The binder covers a patch of the phage tail assembly chaperone (TAC) from the Terrabacteria group where nonpolar helical surface lies beside a loop bearing acidic side chains. It is a 94-residue minibinder that meets this patch with its first and third helices. All structures and outcomes described here are computed predictions, and none is a measurement.

Target sequence: MGKMGVTLELDRPRTLRYGMNALVKIEELTGKPISKLDLENISMKDLRTIVYGGLFHEDKSLTPEVVGNLIDEYSSMETVAEKLGKAMELAFGGGKSKRPAVKKNKEENGALTDS

Starting binder sequence: NREILARRRRAYELAAMLYQAAGFIYQTSFPGGDAPPELDRLYREAERAHRALARARRESDDPDEPFRAYLRLREAFRRFHRQLLASIEEKERQ

Predicted structure:
Amino acid sequence: MGKMGVTLELDRPRTLRYGMNALVKIEELTGKPISKLDLENISMKDLRTIVYGGLFHEDKSLTPEVVGNLIDEYSSMETVAEKLGKAMELAFGGGKSKRPAVKKNKEENGALTDS
Amino acid sequence: NREILARRRRAYELAAMLYQAAGFIYQTSFPGGDAPPELDRLYREAERAHRALARARRESDDPDEPFRAYLRLREAFRRFHRQLLASIEEKERQ
């Protein structure tokens, strides 16, 4: 389960994170589970919705439309795609992170998320 | 020419993002390695193509090398994603 996030610089630094609530929000807005999205032919509407779902945990006042405006004003699709890809990579952790939060006691890098 | 390179950069980032999104779906749909072997093979092919694109972008002085890697990633992704959808549908019937 991905609990870590990636910073996306918009009007302020915001955290993209894909946990269960992000997936639920995406499903609510697209009308289908994320596993059924046609990623080969993904629309800008769906892409915006996926980004919005990843930001929802931190700011529930956002809407997909506002997110689209924030991307246009403060970022770019290149940056969003990069950050979105990293956030999704962290979310499934390479399939090995069932091990509970065991890593927190070891903190190999002392990697406290400070953004 | 500059415009072409800019469009290519956007394509590379989107392709990489789509690979990661499909990988996320794959791991959540088939946790613990219970995926069909053919699906896992296609995932590994897409993973290799994704790494090759990243390497070409980072290291190559030839702007066409990343583009060729991107084309390979796009094809590997297509094969993986179509098999992923089919495998999810089959799992749902069970």
């Amino acid at each position: 389960m991905g609990k870590m996030g990636v910073t996306l610089e918009l009007d302020r630094p915001r955290t993209l994170r894909y946990g269960m609530n992000a997936l639920v929000k995406i499903e609510e807005l697209t009308g289908k589970p994320i596993s059924k999205l046609d990623l080969e032919n993904i629309s800008m509407k769906d892409l915006r919705t996926i980004v919005y779902g990843g930001l929802f945990h931190e700011d529930k006042s956002l809407t997909p439309e506002v997110v689209g405006n924030l991307i246009d004003e403060y970022s770019s699709m290149e940056t969003v795609a990069e950050k979105l890809g990293k956030a999704m990579e962290l979310a499934f952790g390479g399939g090995k992170s069932k091990r509970p939060a065991v890593k927190k006691n070891k903190e190999e890098n002392g990697a406290l998320t400070d953004s | 020419n500059r415009e072409i390179l800019a469009r290519r950069r956007r394509a590379y980032e989107l392709a990489a993002m789509l690979y990661q999104a499909a990988g996320f779906i794959y791991q959540t749909s088939f946790p613990g390695g219970d995926a069909p072997p053919e699906l896992d093979r296609l995932y590994r092919e897409a993973e290799r193509a994704h790494r090759a694109l990243a390497r070409a972008r980072r290291e190559s002085d030839d702007p066409d090398e990343p583009f060729r890697a991107y084309l390979r990633l796009r094809e590997a992704f297509r094969r993986f994603h179509r098999q992923l959808l089919a495998s999810i549908e089959e799992k749902e019937r069970q």

Each round mutates the parent sequence, meaning the best design so far.

In round 1, the I88S variant shows greatly reduced predicted binding. Ile88, on binder helix 3, only grazes target Ser35, and the serine variant cannot be placed reliably. So slight a contact does not explain the loss, although serine's lower helix propensity may contribute.

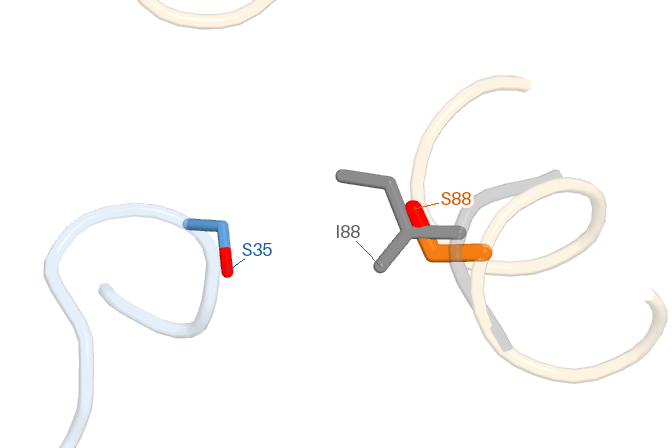
I88S laid onto the parent's pose, with the old side chain gray, the new one orange and target Ser35 blue. Dashes in these pictures mark polar contacts in a single prediction; some don't hold up in repeat predictions, and the text doesn't count them.

In round 2, the Q20H variant is predicted to be about level with the parent sequence, which is retained. On helix 1, Gln20 lies against target Gly85 and Glu89. Histidine keeps only Gly85, while binder Phe24 gains target Met88, possibly in compensation.

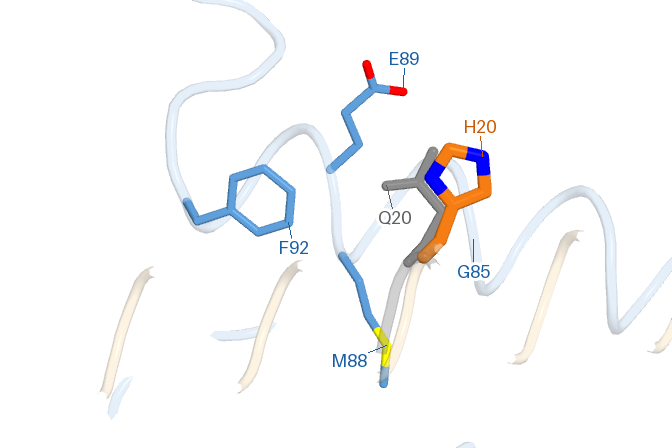
Q20H with target Gly85, Met88, Glu89 and Phe92.

The Q27F variant of round 3 is predicted to bind more avidly than the parent sequence. Gln27, on helix 1, rests on target Phe92, and phenylalanine keeps that contact while reaching target Arg99. An aromatic ring probably suits the target's ring better than a polar amide does. Q27F is carried forward.

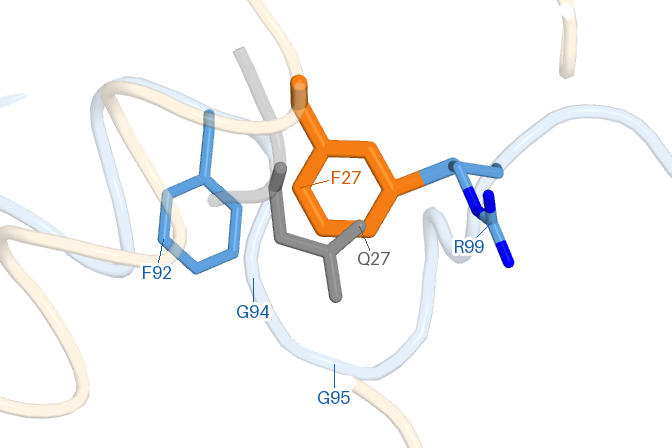
Q27F with target Phe92, Gly94, Gly95 and Arg99.

After S29E in round 4, the modelled interface is plausibly more stable. Serine and glutamate both just brush target Ser35 from helix 1, so the contacts leave the gain unexplained. S29E joins the parent sequence.

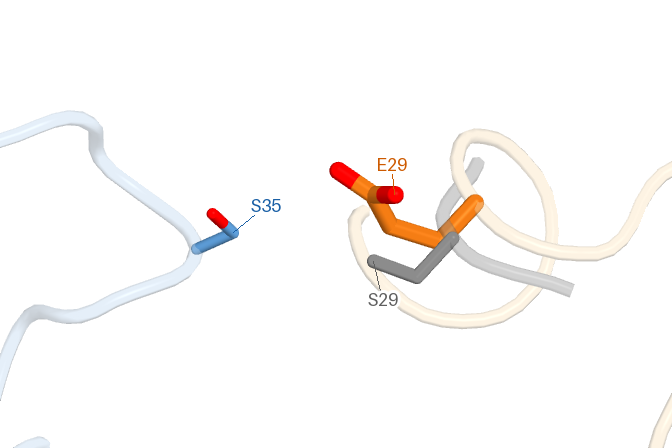
S29E with target Ser35.

Given Q20H in round 5, now on the Q27F+S29E background, binding is expected to diminish. Histidine meets target Gly85 and Glu89 just as glutamine does, offering no clear cause. A mutation that was neutral earlier can thus carry a cost in another background, and Gln20 stays.

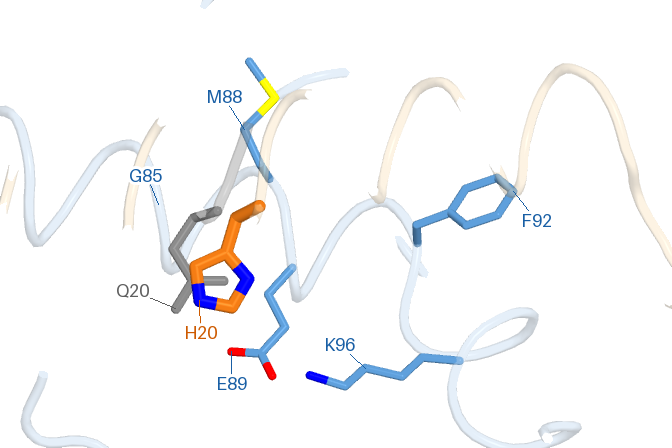
Q20H with target Gly85, Met88, Glu89, Phe92 and Lys96.

In round 6, the G23Y variant shows sharply reduced binding in the prediction. Gly23, on helix 1, makes marginal contact with target Phe92, and the variant yields no trustworthy arrangement of the complex. There may be too little room here for a large ring.

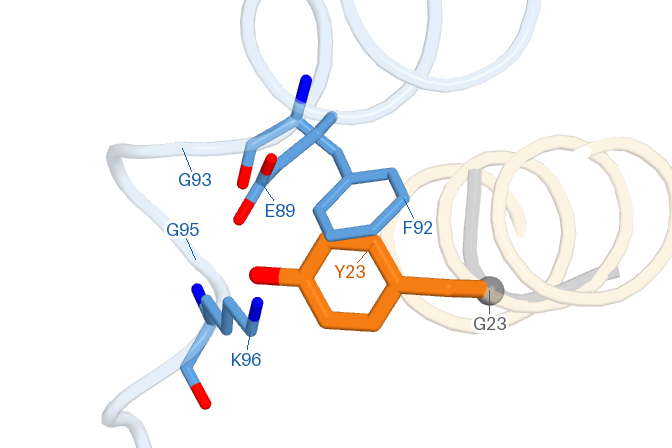
G23Y laid onto the parent's pose, near target Glu89, Phe92 and Lys96.

The M17V variant of round 7 is computed to be a far weaker binder than the parent sequence. Met17 extends from helix 1 to target Ala81, Leu84 and Gly85, whereas with valine the binder's placement is uncertain. Short, branched valine probably cannot fill the space occupied by flexible methionine, and it is less suited to a helix.

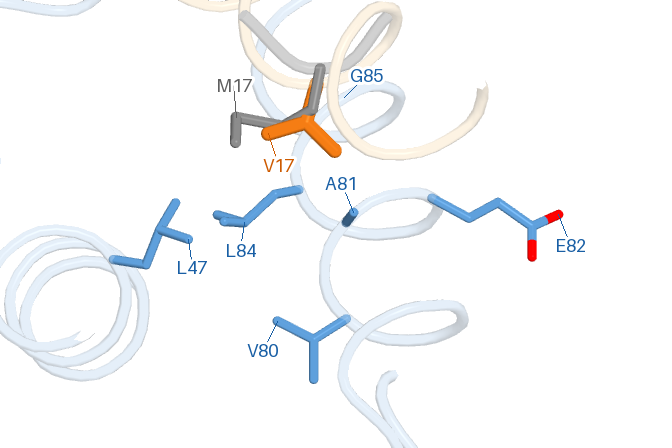
M17V laid onto the parent's pose, near target Leu47, Ala81, Leu84 and Gly85.

In round 8, the H81E variant is predicted to bind much less avidly. His81, on helix 3, hydrogen-bonds to the backbone of target Leu37 and sits against Asp38 and Leu39 in the same loop. The variant has no dependable pose, but glutamate would presumably be unable to donate a hydrogen bond and would be repelled by this acidic loop.

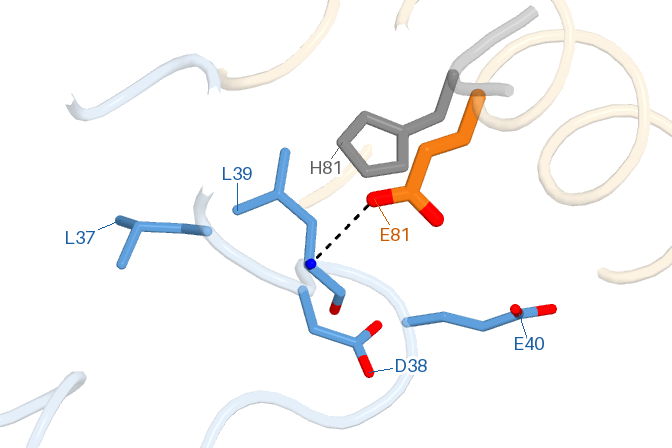
H81E with target Leu37, Asp38, Leu39 and Glu40.

The computed interface after L14F in round 9 is plausibly more stable. Leu14, on helix 1, scarcely reaches target Leu47 and Ala81, while phenylalanine presses against both and against target Met77. The larger side chain appears to fill spare nonpolar space, although the pose shifts and binder Leu18 loses its packing against target Ile42. L14F is kept.

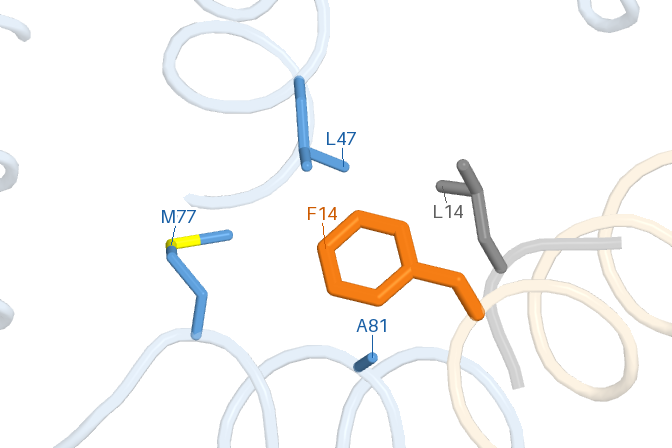
L14F with target Leu47, Met77 and Ala81.

Given D34K in round 10, expected binding is essentially unaltered. Neither residue at this binder loop position holds a consistent target contact, which may be why charge reversal is tolerated. The pose moves, separating binder Glu13 from the like-charged target Glu78, but the parent sequence stands.

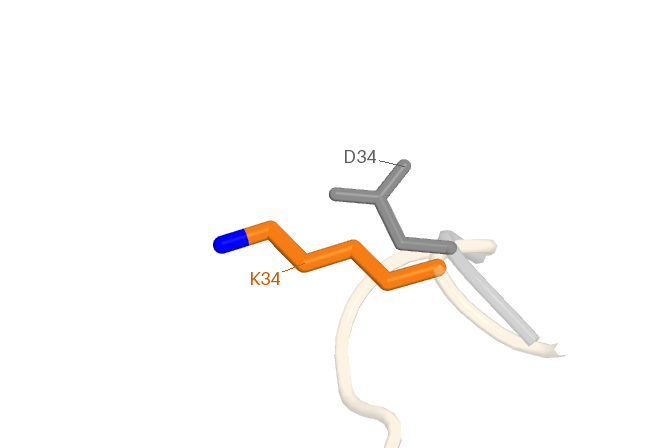
D34K with the parent laid onto the new pose and no target residue near enough to draw.

In round 11, the R9N variant shows roughly unchanged predicted binding and is not adopted. Arg9, on helix 1, forms a salt bridge with target Glu78, which asparagine only skims in a shifted pose. That bridge seems to contribute little.

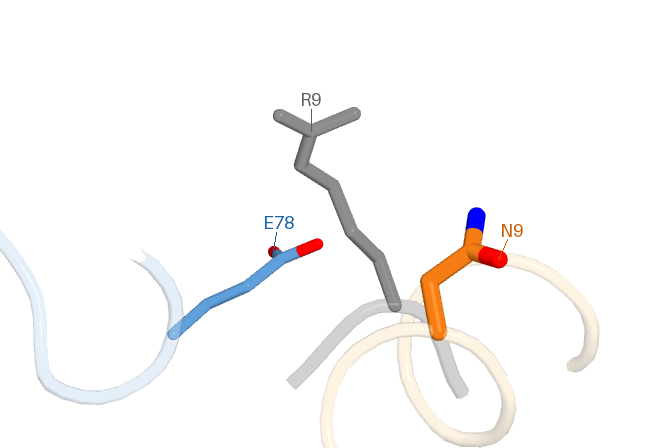
R9N with target Glu78.

The F77L variant of round 12 is modelled as a much weaker binder than the parent sequence. Phe77, on helix 3, lies against target Leu39 and Glu40. Leucine keeps no regular contact and the binder shifts, suggesting that the ring's reach is needed to meet this loop.

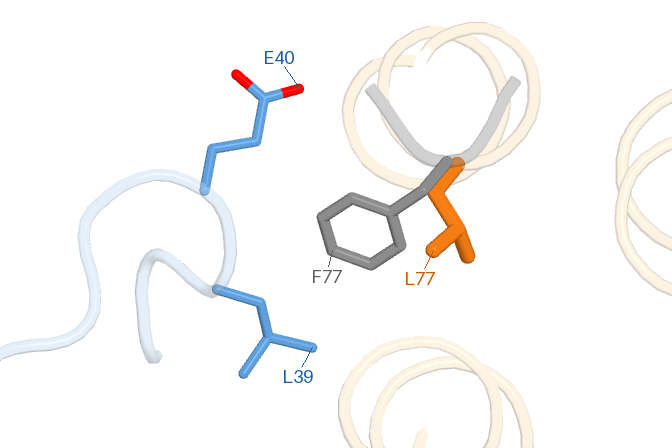
F77L with target Leu39 and Glu40.

In round 13, the Q20M variant is expected to bind far less avidly. Whereas Gln20 contacts target Gly85 and Glu89, methionine lies among target Leu47, Val51, Met77, Ala81 and Leu84 in a different pose. Its nonpolar side chain may encourage another arrangement that fits less well overall.

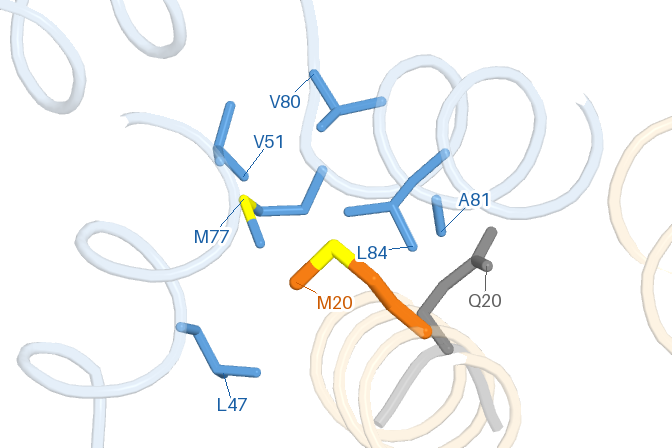
Q20M with the parent laid onto the new pose, near target Leu47, Val51, Met77, Ala81 and Leu84.

After L18M in round 14, the predicted interface is plausibly less stable. Leu18, on helix 1, lightly touches target Leu39 and Ile42. Methionine engages both more fully, but binder Leu85 loses target Lys36, so the local gain may come at the expense of helix 3.

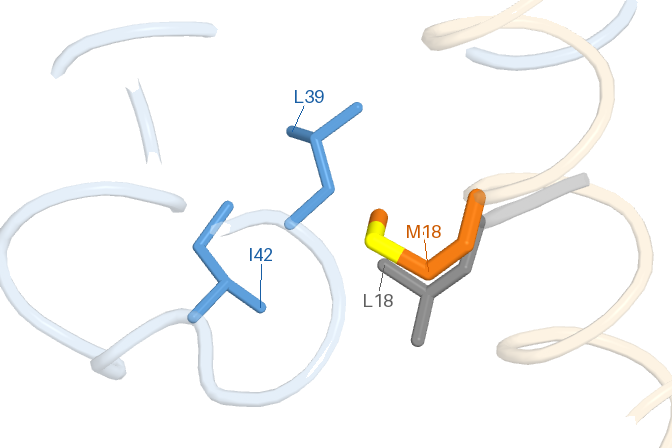
L18M with target Leu39 and Ile42.

Given R82K in round 15, diminished binding is expected. Arg82, on helix 3, forms a salt bridge with target Glu40, while lysine finds no lasting partner. The binder shifts and its Leu85 again leaves target Lys36. Charge alone seems insufficient without arginine's longer reach and broad hydrogen-bonding group.

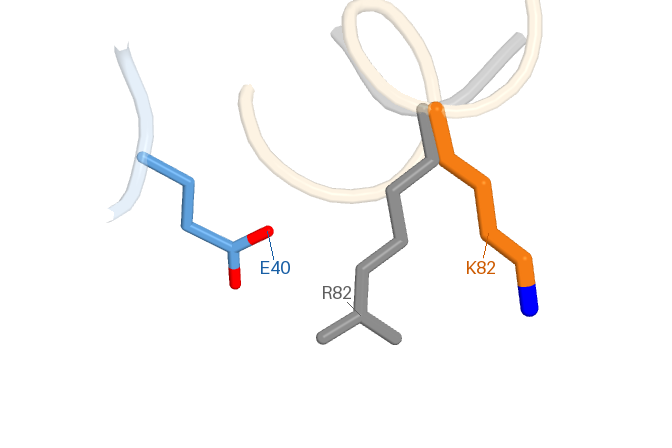
R82K with target Glu40.

In round 16, the E29Y variant shows greatly reduced computed binding. In the current parent sequence, Glu29 touches and hydrogen-bonds to target Ser35, and tyrosine does the same. As the pose shifts, binder Ile88 gains target Ser35 and binder Leu85 loses target Lys36. These changes do not readily account for so large a drop.

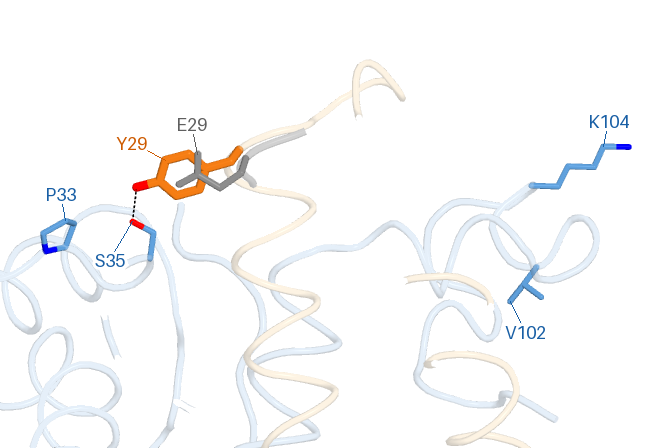
E29Y with target Pro33, Ser35, Val102 and Lys104.

The F24I variant of round 17 is predicted to be a weaker binder than the parent sequence. Phe24, on helix 1, nestles among target Leu23, Met88, Ala91 and Phe92, and isoleucine misses Ala91. In the shifted pose, binder Gln20 and Ala21 gain target Met88 and Leu39, respectively, but binder Met17 loses target Leu47. The ring probably fills this nonpolar site better.

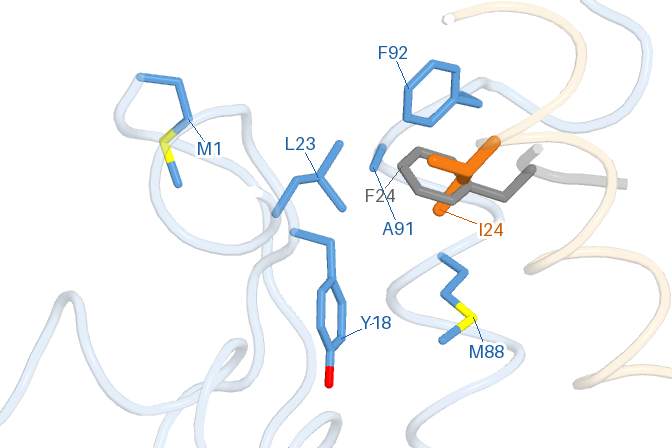
F24I with target Leu23, Met88, Ala91 and Phe92.

In round 18, the T28L variant is expected to bind more avidly. Thr28, on helix 1, has no consistent partner, whereas leucine lightly touches target Leu23, Ile34 and Ser35. The pose adjusts, bringing binder Ile88 onto target Ser35 and taking binder Gln20 off target Glu89. Added nonpolar coverage or better helix propensity may explain the gain. T28L is carried forward.

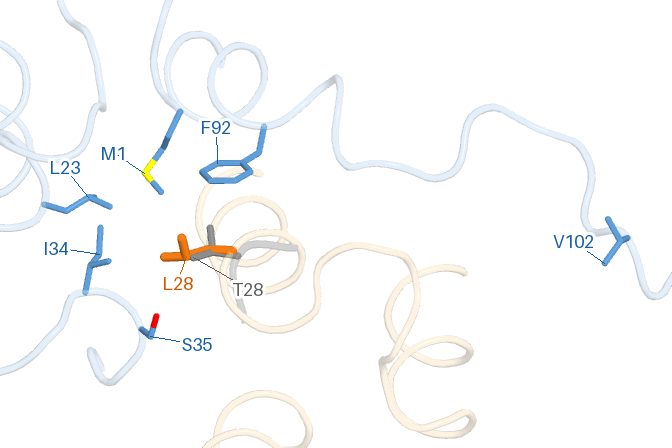
T28L with target Leu23, Ile34, Ser35 and Phe92.

After F77L on this updated background in round 19, the modelled interface is plausibly less stable. Leucine again gives up the ring's contacts with target Leu39 and Glu40, the likely cause. Binder Gln20 regains target Glu89 and binder Ala21 meets target Leu39, but binder Ile88 leaves target Ser35. Phe77 stays.

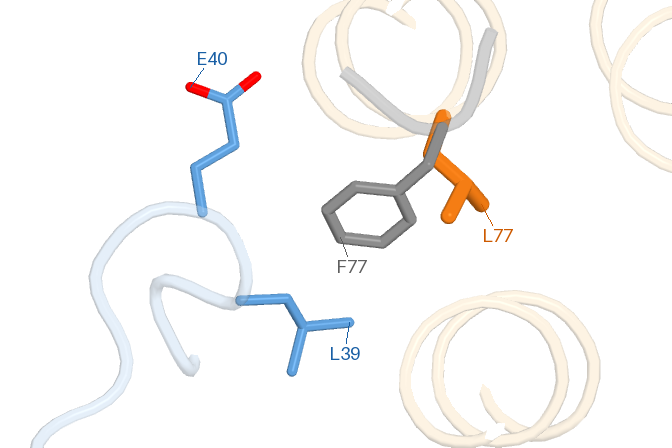
F77L beside target Leu39 and Glu40.

The best design is L14F+Q27F+T28L+S29E, which has a confidently modelled interface and is predicted to bind far better than the starting binder.

Its sequence is: NREILARRRRAYEFAAMLYQAAGFIYFLEFPGGDAPPELDRLYREAERAHRALARARRESDDPDEPFRAYLRLREAFRRFHRQLLASIEEKERQ

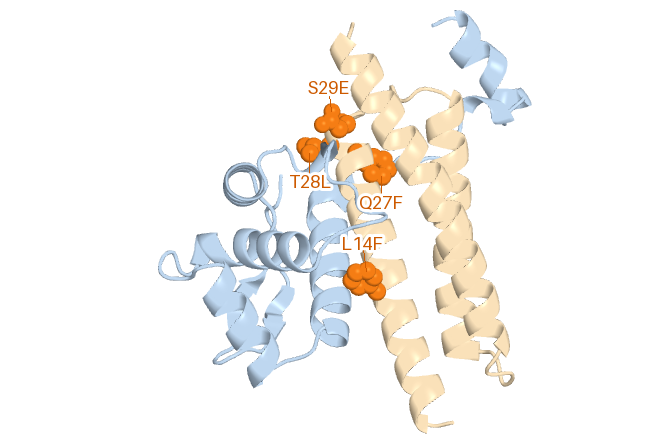
The whole final complex, with the target pale blue, the binder pale orange and side chains that differ from the start as orange spheres.

Against this target, the predictions favor large nonpolar side chains along binder helix 1: Met17 against target Leu47, Ala81 and Leu84, Phe24 and Phe27 around target Phe92, and Leu28 near target Leu23. They also favor phenylalanine at binder position 14, which lies against target Ile42 in the final complex. Polar residues are preferred at two sites on this helix, Gln20 over target Gly85 and Glu29 hydrogen-bonded to target Ser35.

On binder helix 3, the predictions favor aromatic Phe77, hydrogen-bonding His81 and salt-bridging Arg82 along the target loop from Leu37 to Glu40, with nonpolar Ile88 beside target Ser35. Binder positions 9 and 34 tolerate the one replacement tried at each. The disfavored changes to the binder are smaller side chains at 17, 24, 77 or 88, tyrosine at 23 or 29, methionine at 18 or 20, histidine at 20 in the improved background, lysine at 82, and a negative charge at 81 facing the acidic loop.